Side-chain substitutions in a nanobody against a PemK/MazF family toxin

The target is a type II toxin-antitoxin system PemK/MazF family toxin from Chloroflexota.

Target sequence: MSPRPWHPQRGEVVLVRFPFLEIGGWVRVKPRPAVVVSGPVIHEQTADVLIAAISSRPTSRPLPTDYQIPYDTPEARAAGLKKTSWVKASNLATVPRAAVARRLGHLTAGGLRTVDDRLRLALGLG

Starting nanobody, numbered sequentially rather than by an antibody scheme: QVQLVETGGGLVQPGGSLRLSCTASGFSSNFMVYTWYRQAPGKQRELVAVILTADGKTNYTDSVRGRFTISRDNTKNMVYLQMNSLKPEDTAVYYCNVLFLDSWGQGTQVTVSS

Here is the predicted structure of the unmutated complex.
Amino acid sequence: MSPRPWHPQRGEVVLVRFPFLEIGGWVRVKPRPAVVVSGPVIHEQTADVLIAAISSRPTSRPLPTDYQIPYDTPEARAAGLKKTSWVKASNLATVPRAAVARRLGHLTAGGLRTVDDRLRLALGLG
Amino acid sequence: QVQLVETGGGLVQPGGSLRLSCTASGFSSNFMVYTWYRQAPGKQRELVAVILTADGKTNYTDSVRGRFTISRDNTKNMVYLQMNSLKPEDTAVYYCNVLFLDSWGQGTQVTVSS
């Protein structure tokens, strides 16, 4: 008998297993950090989660929708991030819940409010 | 919540064809990996074919390459395995699965016999 199913919560920072086919081989996975942005209705009625990607690669053309989390700050420590990172609110995906490997941490309440604003901007919502 | 249902199995003569279907529910993601496995009596379950829905890339085990084709209907949550030039060694229960899912359906029996 299985224990209670793990349920991601909005604002959690998670490691997501992204699959790809290796040439001459089978499926491999690349783990990538992301923040969960879907709410309970998705988590309760589907086997999916919606995420915003997290990148540690700086860009010369930042978007106003990017939310920077600098290394070695309270936000980065709460999120479990070991590098200066950006939540990319314009880089959204629906992934299977089963692809979520583990929780790294969570955004602070203030950080999640900032991400909410950046999502609203990215999606053209007032 | 997640349901996988395999259909399309049956009895067929060597050289014949069958098309298996896998219906998946509870998903809307474009980042799915569907796999077909098969298990012959007394043998371990073996991987047959894989499709990544995001880019449509596929791969096959050597014993079926060129005879089997995995595909997905982009307008439905359905994955197919077209099996041509069937041989007696293809006799097995066929299962579909989604990567990282830890449960299985009932499978569909394929029997290739003269």

All structures described here are computed models, and all binding outcomes are predictions drawn from them rather than measurements.

The first variant changes K to W at position 57, in CDR2 of the binder, where the lysine rests against target L21. Predicted binding drops sharply, and the starting design remains the parent sequence. The variant cannot be placed on the target with confidence, so there are no new contacts to examine. A rigid indole may be too bulky for a site that accommodates a flexible lysine.

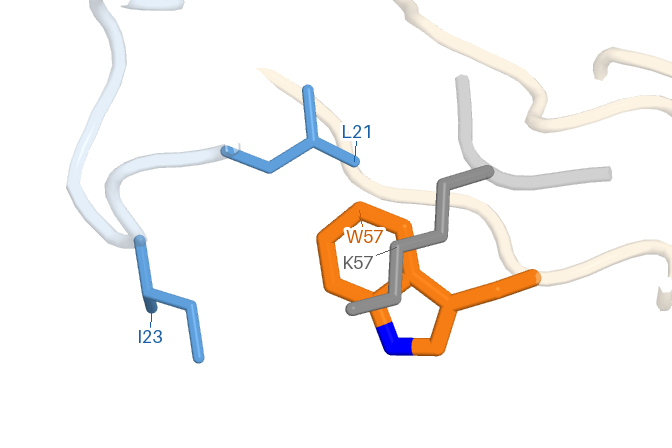
K to W at binder position 57, with the old side chain in gray, the new one in orange, and target L21 and I23 in blue. The close-ups each come from a single predicted structure, whose polar contacts are dashed; the discussion ignores those that don't recur across predictions.

In CDR1, S to K at position 29 replaces a serine that hydrogen bonds to the backbone of target T94 and lies against T94, V95 and P96. The predicted affinity far exceeds that of the parent sequence, and the substitution is carried forward. The lysine itself only grazes target D48, but the contacts around it reorganize. Binder N30 gains a hydrogen bond to target D48 and contact with T94, while binder F27 leaves target P96 and meets T46. The backbone hydrogen bonds from binder G26 to target A47 and from binder S28 to target D48 are lost. The benefit probably comes from this reseating of the loop, perhaps helped by a positive charge near the aspartate.

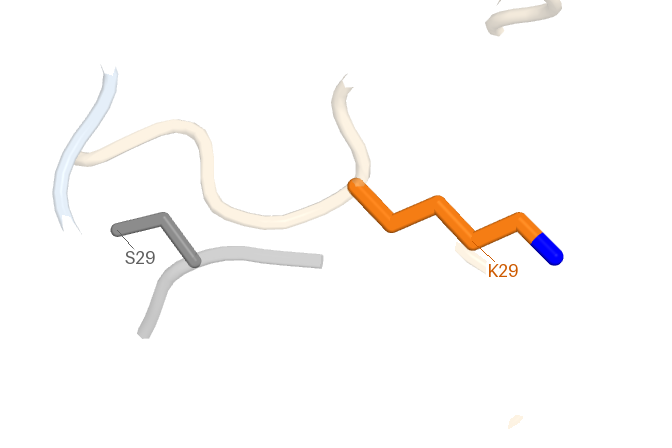
S to K at binder position 29, with the earlier binder superimposed on the new pose and no target residue near enough to draw.

The next variant combines Y to M at position 34, in CDR1, with D to E at position 102, in CDR3. Neither original residue has a steady contact with the target. In the models, the pair seems to leave complex formation about where it was, and neither substitution is kept. The new residues also lack steady contacts. Elsewhere, binder F27 trades target T46 for A98, binder S28 reaches target P96, and binder V50 loses target V27, shifts that apparently balance or matter little.

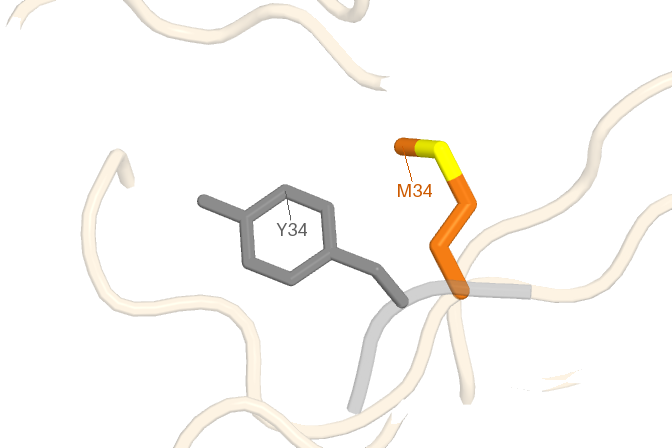
Y to M at binder position 34, with no target residue near enough to draw.

M to L at position 32 alters a CDR1 residue that lies against target F18, P19 and P96. The leucine form is predicted to perform far worse than the parent sequence, so methionine stays. Leucine still touches the prolines but no longer reaches F18. Both side chains are hydrophobic, which suggests that shape is the issue: the longer, unbranched methionine can extend toward the phenylalanine in a way that leucine cannot.

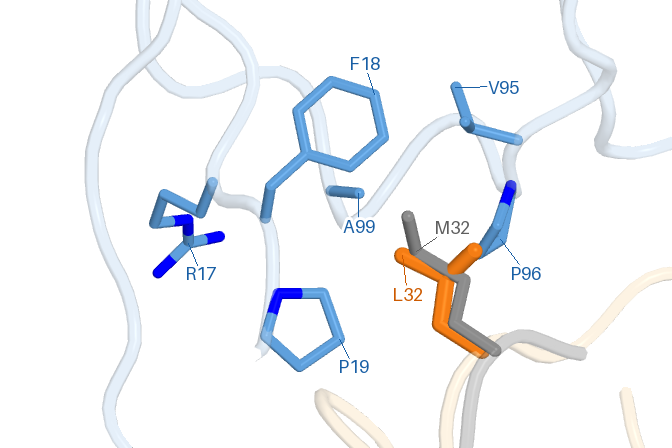
M to L at binder position 32, among target R17, F18, P19, V95, P96 and A99.

In CDR3, F to W at position 100 enlarges a ring that sits against target R17, V29, A98 and A99. This variant is expected to show weaker binding than the parent sequence and is set aside. Tryptophan touches the same residues, and the only contact lost is between binder V50 and target V27. The contacts offer little explanation, though the larger ring may fit the site less comfortably.

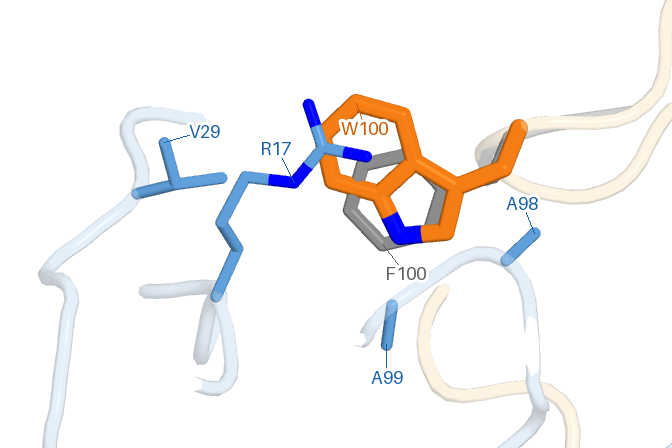
F to W at binder position 100, beside target R17, V29, A98 and A99.

The binder is next changed in CDR1 by F to E at position 27 together with V to F at position 33. In the parent sequence, F27 touches target T46, and V33 touches target P19 and V27. What follows for predicted binding is severe impairment, and both substitutions are dropped. No reliable arrangement of the complex emerges. Glutamate could be repelled by target E44 and D48, or phenylalanine could overfill the space around the valine, but the two effects cannot be separated here.

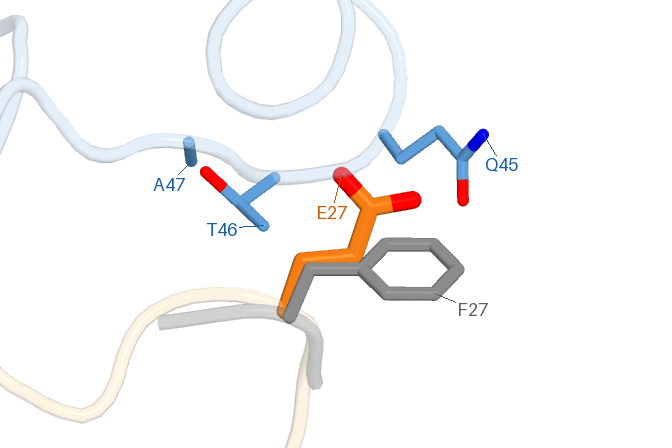
F to E at binder position 27, with the variant superimposed on the parent pose near target Q45, T46 and A47.

F to R at position 100 puts a charged side chain in place of the ring that contacts target R17, V29, A98 and A99. Computed binding goes down steeply, and phenylalanine is retained. The modeling yields no trustworthy placement for this variant. A likely reason is that arginine brings a positive charge close to target R17 while covering the nonpolar valine and alanines poorly.

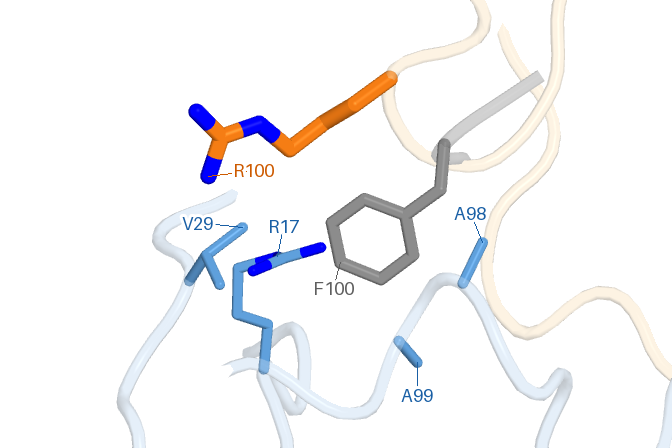
F to R at binder position 100, shown with target R17, V29, A98 and A99.

F to K at position 27 replaces the CDR1 ring that leans on target T46. The modeled affinity exceeds that of the parent sequence, so K27 joins K29 in the new parent. Lysine keeps the contact with T46, adds one with target A47, and forms a main-chain hydrogen bond with that alanine, while binder V50 loses touch with target V27. The slimmer side chain may let the two backbones approach each other, and its charge plausibly suits a region flanked by target E44 and D48.

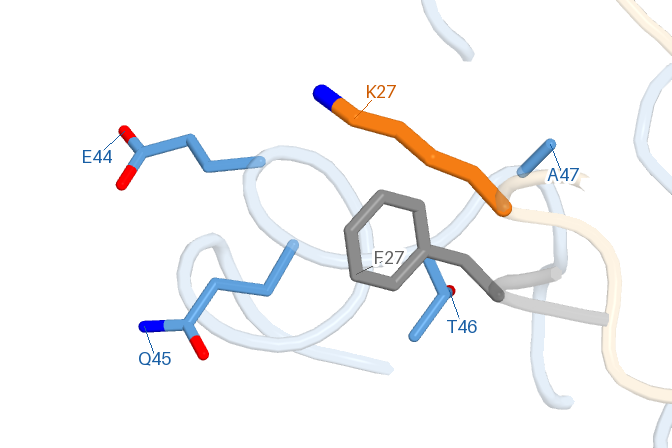
F to K at binder position 27, alongside target E44, Q45, T46 and A47.

T to G at position 58 removes the side chain of a CDR2 residue that only brushes target L21. Relative to the parent sequence, the substitution is predicted to disfavor complex formation strongly, and it is not kept. Glycine makes the same marginal contact, so the interface does not account for the result. The β-branched threonine may instead steady the local backbone, which glycine would leave more flexible.

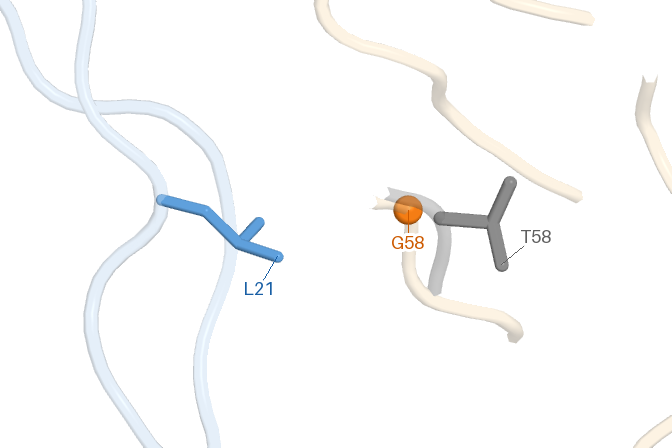
T to G at binder position 58, near target L21.

In CDR3, L to E at position 99 introduces an acid where leucine rests on target P19. The glutamate form performs far worse than the parent sequence in the predictions and is discarded. The new residue lies against target P96 and A98 instead of P19. Binder F100 loses target R17 and A98, and binder V33 loses target V27. New contacts from binder F31, M32 and V50 to target P96, V95 and V27, respectively, evidently do not compensate. A carboxylate is costly to strip of water on a nonpolar surface, and here it also seems to unsettle the neighboring phenylalanine.

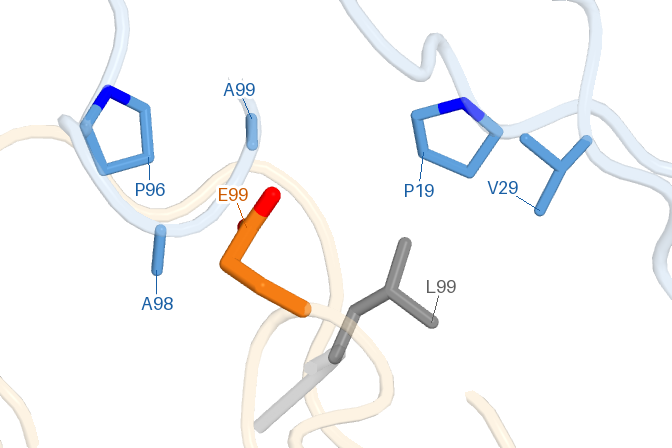
L to E at binder position 99, with target P19, V29, P96, A98 and A99.

L to F at position 99 exchanges the same leucine, in contact with target P19, for an aromatic residue. This variant is expected to bind much more weakly than the parent sequence, so leucine stays. Phenylalanine keeps P19 and also reaches target V27 and V29, and binder V50 regains target V27. The added contacts do not explain the loss. The ring may crowd the site, which together with the glutamate result suggests a need for a nonpolar side chain of moderate size.

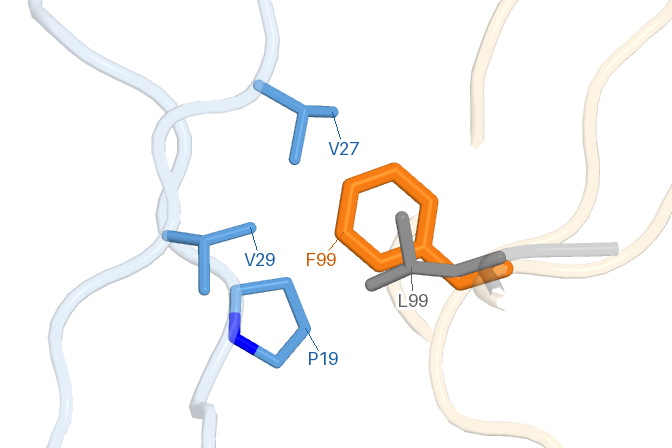
L to F at binder position 99, beside target P19, V27 and V29.

Another variant pairs S to R at position 28, in CDR1, with V to Y at position 50, in CDR2. The serine hydrogen bonds to target D48, and the valine lies against target W26. The predicted consequence for binding is a large impairment, and neither substitution is adopted. The complex cannot be modeled with any assurance. Tyrosine might collide with the tryptophan, or arginine might disturb the loop beside D48 despite its complementary charge, but neither can be singled out.

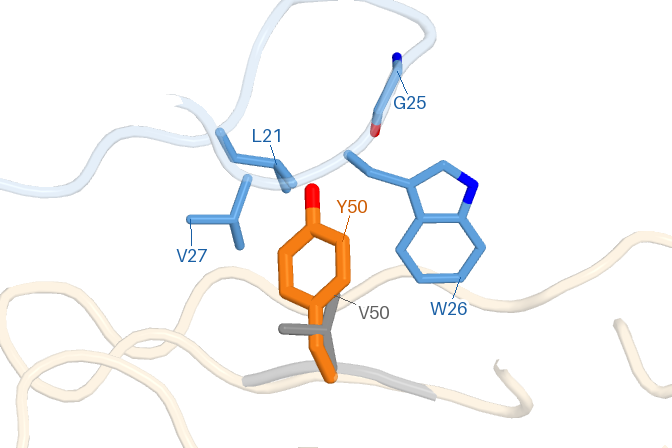
V to Y at binder position 50, with the variant superimposed on the parent pose near target L21, G25, W26 and V27.

N to T at position 59 alters a CDR2 residue that touches target L21 and W26 and hydrogen bonds to the backbone of target G25. Modeled binding falls a long way, and asparagine is retained. Threonine touches only G25, without the hydrogen bond, and binder V50 loses its contact with target W26. Although threonine is also polar, its hydroxyl sits closer to the main chain and probably cannot span the distance that the amide does.

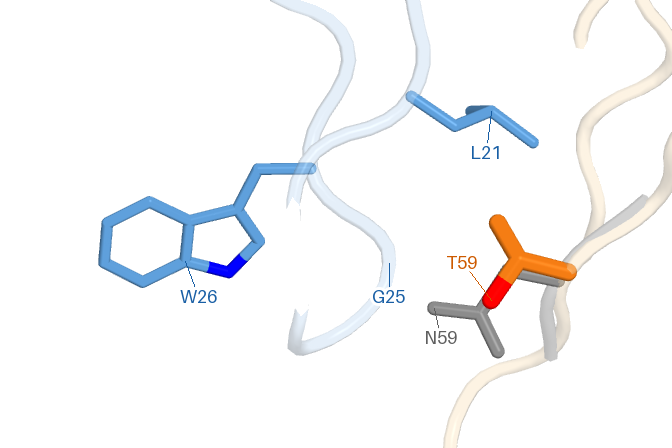
N to T at binder position 59, with target L21, G25 and W26.

In CDR1, N to Q at position 30 lengthens a side chain that hydrogen bonds to target D48 and touches T94. The predicted affinity roughly equals that of the parent sequence, which is left unchanged. Glutamine lies against both target residues, and the hydrogen bond to D48 now comes from its backbone. The position seems to tolerate this exchange because a link to the aspartate survives.

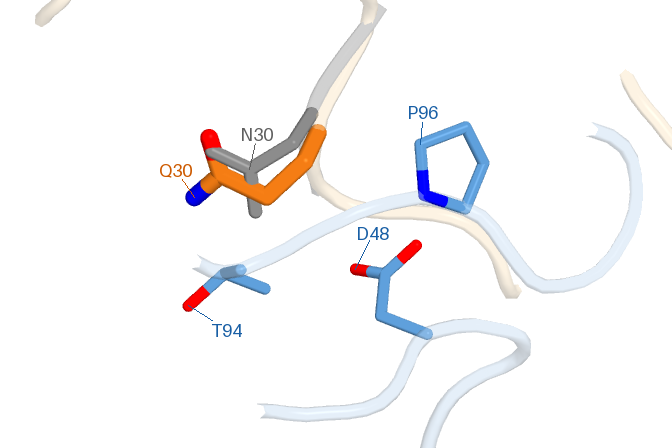
N to Q at binder position 30, near target D48, T94 and P96.

K to L at position 27 removes the charge from a residue that contacts target T46 and A47 and shares a main-chain hydrogen bond with A47. Relative to the parent sequence, leucine seems to disfavor complex formation in the models, and lysine stays. All of those contacts persist, including the hydrogen bond, so they do not explain the difference. The lysine's charge may therefore contribute in its own right, presumably through attraction to the nearby acidic residues of the target.

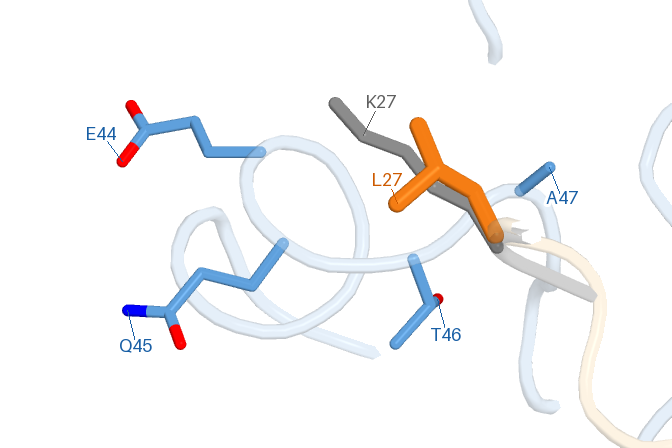
K to L at binder position 27, alongside target E44, Q45, T46 and A47.

N to Y at position 59 puts an aromatic ring in place of the amide that bonds to the backbone of target G25 and touches L21 and W26. Against the target, the tyrosine form is predicted to fare far worse than the parent sequence, and it is set aside. Tyrosine lies on target G24 and G25 with no hydrogen bond, and both V50 and the framework residue L47 of the binder lose target W26. As with threonine, loss of the bond goes with poorer contact around the tryptophan, suggesting that asparagine holds this part of the target in register.

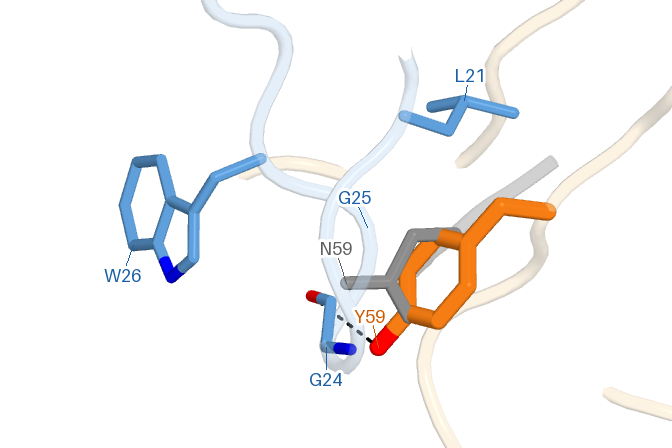
N to Y at binder position 59, with target L21, G24, G25 and W26.

Within CDR2, V to Y at position 50 is next combined with L to P at position 52. The valine contacts target W26, and the leucine contacts target F20 and L21. The variant is expected to show far weaker binding than the parent sequence and is not carried forward. Its position on the target is too uncertain for contacts to be assigned. Proline both shortens a hydrophobic side chain and constrains the backbone. Tyrosine at position 50 has now appeared in two unfavorable pairs, which casts suspicion on it without isolating its effect.

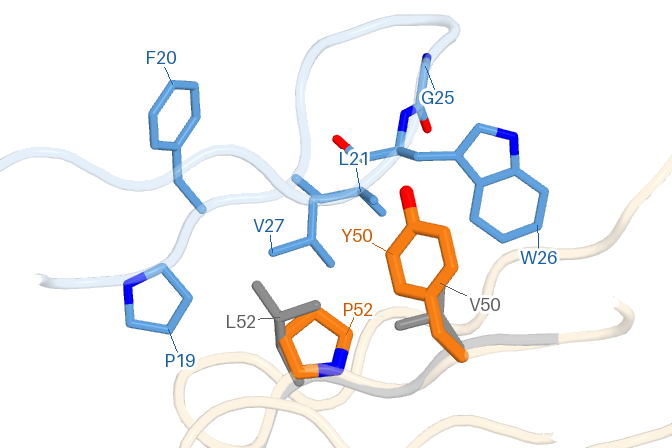
V to Y at binder position 50 and L to P at position 52, superimposed on the parent pose with target P19, F20, L21, G25, W26 and V27.

The binder is then changed by V to I at position 50, which adds a single carbon to the side chain beside target W26. What follows is an impairment of predicted binding, so valine is kept. Isoleucine touches target V27 as well as W26, while target L21 loses its contact with binder N59 and gains one with binder K57. Even this little extra volume may nudge CDR2 away from its preferred seating.

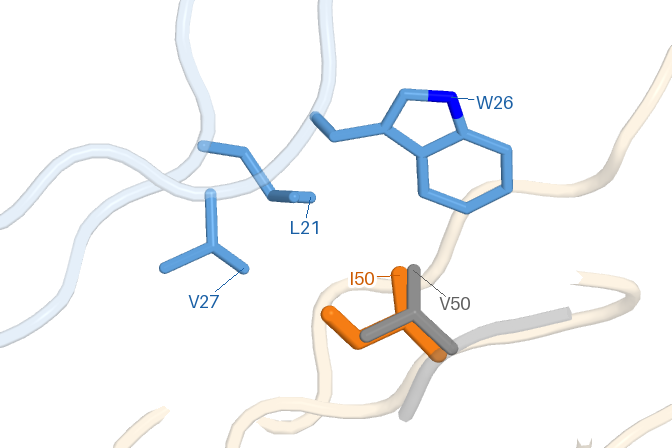
V to I at binder position 50, beside target L21, W26 and V27.

In CDR1, S to T at position 28 is made together with N to T at position 30. Both original residues hydrogen bond to target D48, and the asparagine also touches target T94. Predicted binding goes up, and both substitutions enter the parent sequence. Binder T28 gives up its hydrogen bond and only skims target A47, D48 and P96. Binder T30 bonds to D48 through both backbone and side chain, and rests against target T94 and P96. Binder L101 gains contact with target A98, while binder K27 lies less closely against target A47 but keeps its main-chain bond. The fit of T30 is a plausible source of the gain, although the credit belongs to the pair.

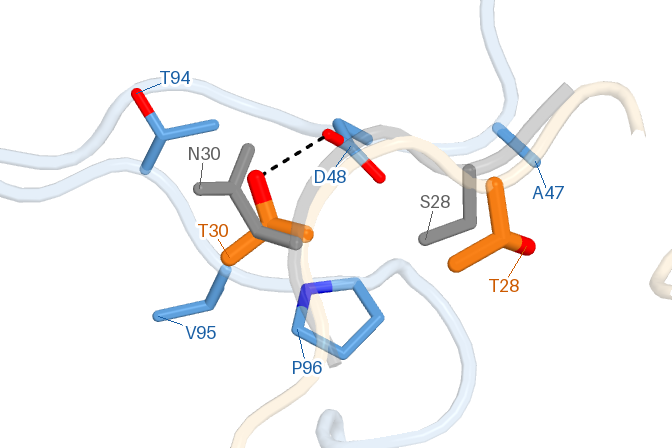
S to T at binder position 28 and N to T at position 30, with target A47, D48, T94, V95 and P96.

This variant is the best design overall. It differs from the start by F to K at position 27, S to T at position 28, S to K at position 29 and N to T at position 30. Its interface is modeled with confidence, and its predicted binding is far stronger than that of the starting nanobody.

Final sequence: QVQLVETGGGLVQPGGSLRLSCTASGKTKTFMVYTWYRQAPGKQRELVAVILTADGKTNYTDSVRGRFTISRDNTKNMVYLQMNSLKPEDTAVYYCNVLFLDSWGQGTQVTVSS

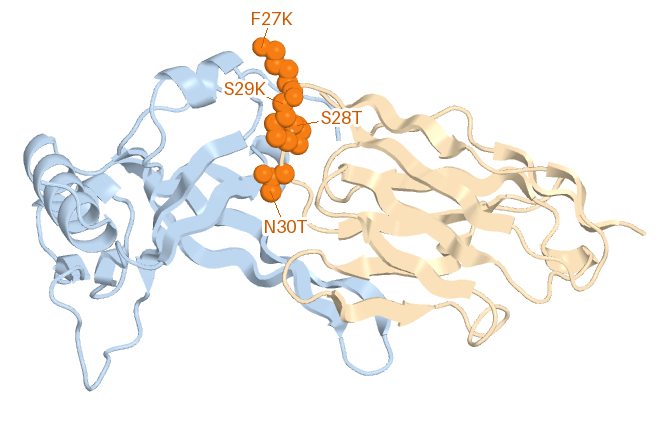
The whole final complex, with the target in pale blue, the binder in pale orange, and the side chains that differ from the start as orange spheres.

Against this target, the predictions favor a polar, positively charged stretch of CDR1 facing target E44 through D48. Binder K27 hydrogen bonds to the backbones of target E44 and A47. Binder K29 lies against target T46 and bonds to D48 through its own backbone, and binder T30, introduced alongside T28, holds the same aspartate with both backbone and side chain. All the retained substitutions fall in this stretch.

Across the rest of the interface, the predictions favor closely sized, mostly hydrophobic side chains. The binder does best with a flexible methionine at position 32 against target F18, P19, V95 and P96, a leucine at 99 on P19, and a phenylalanine at 100 against R17, V29, A98 and A99. Around target W26, the preference is for a small valine at binder position 50 and an asparagine at 59 that can reach the backbone of target G25. Binder V33, L47, L52 and L101 add nonpolar contacts, though none is varied on its own.

The predictions argue against charged residues at binder positions 99 and 100, larger side chains at 50, 57, 59, 99 and 100, loss of the positive charge at 27, and glycine at 58. Conservative exchanges at 32, 50 and 59 are also unfavorable, and a side chain that touches more of the target does not necessarily improve predicted binding.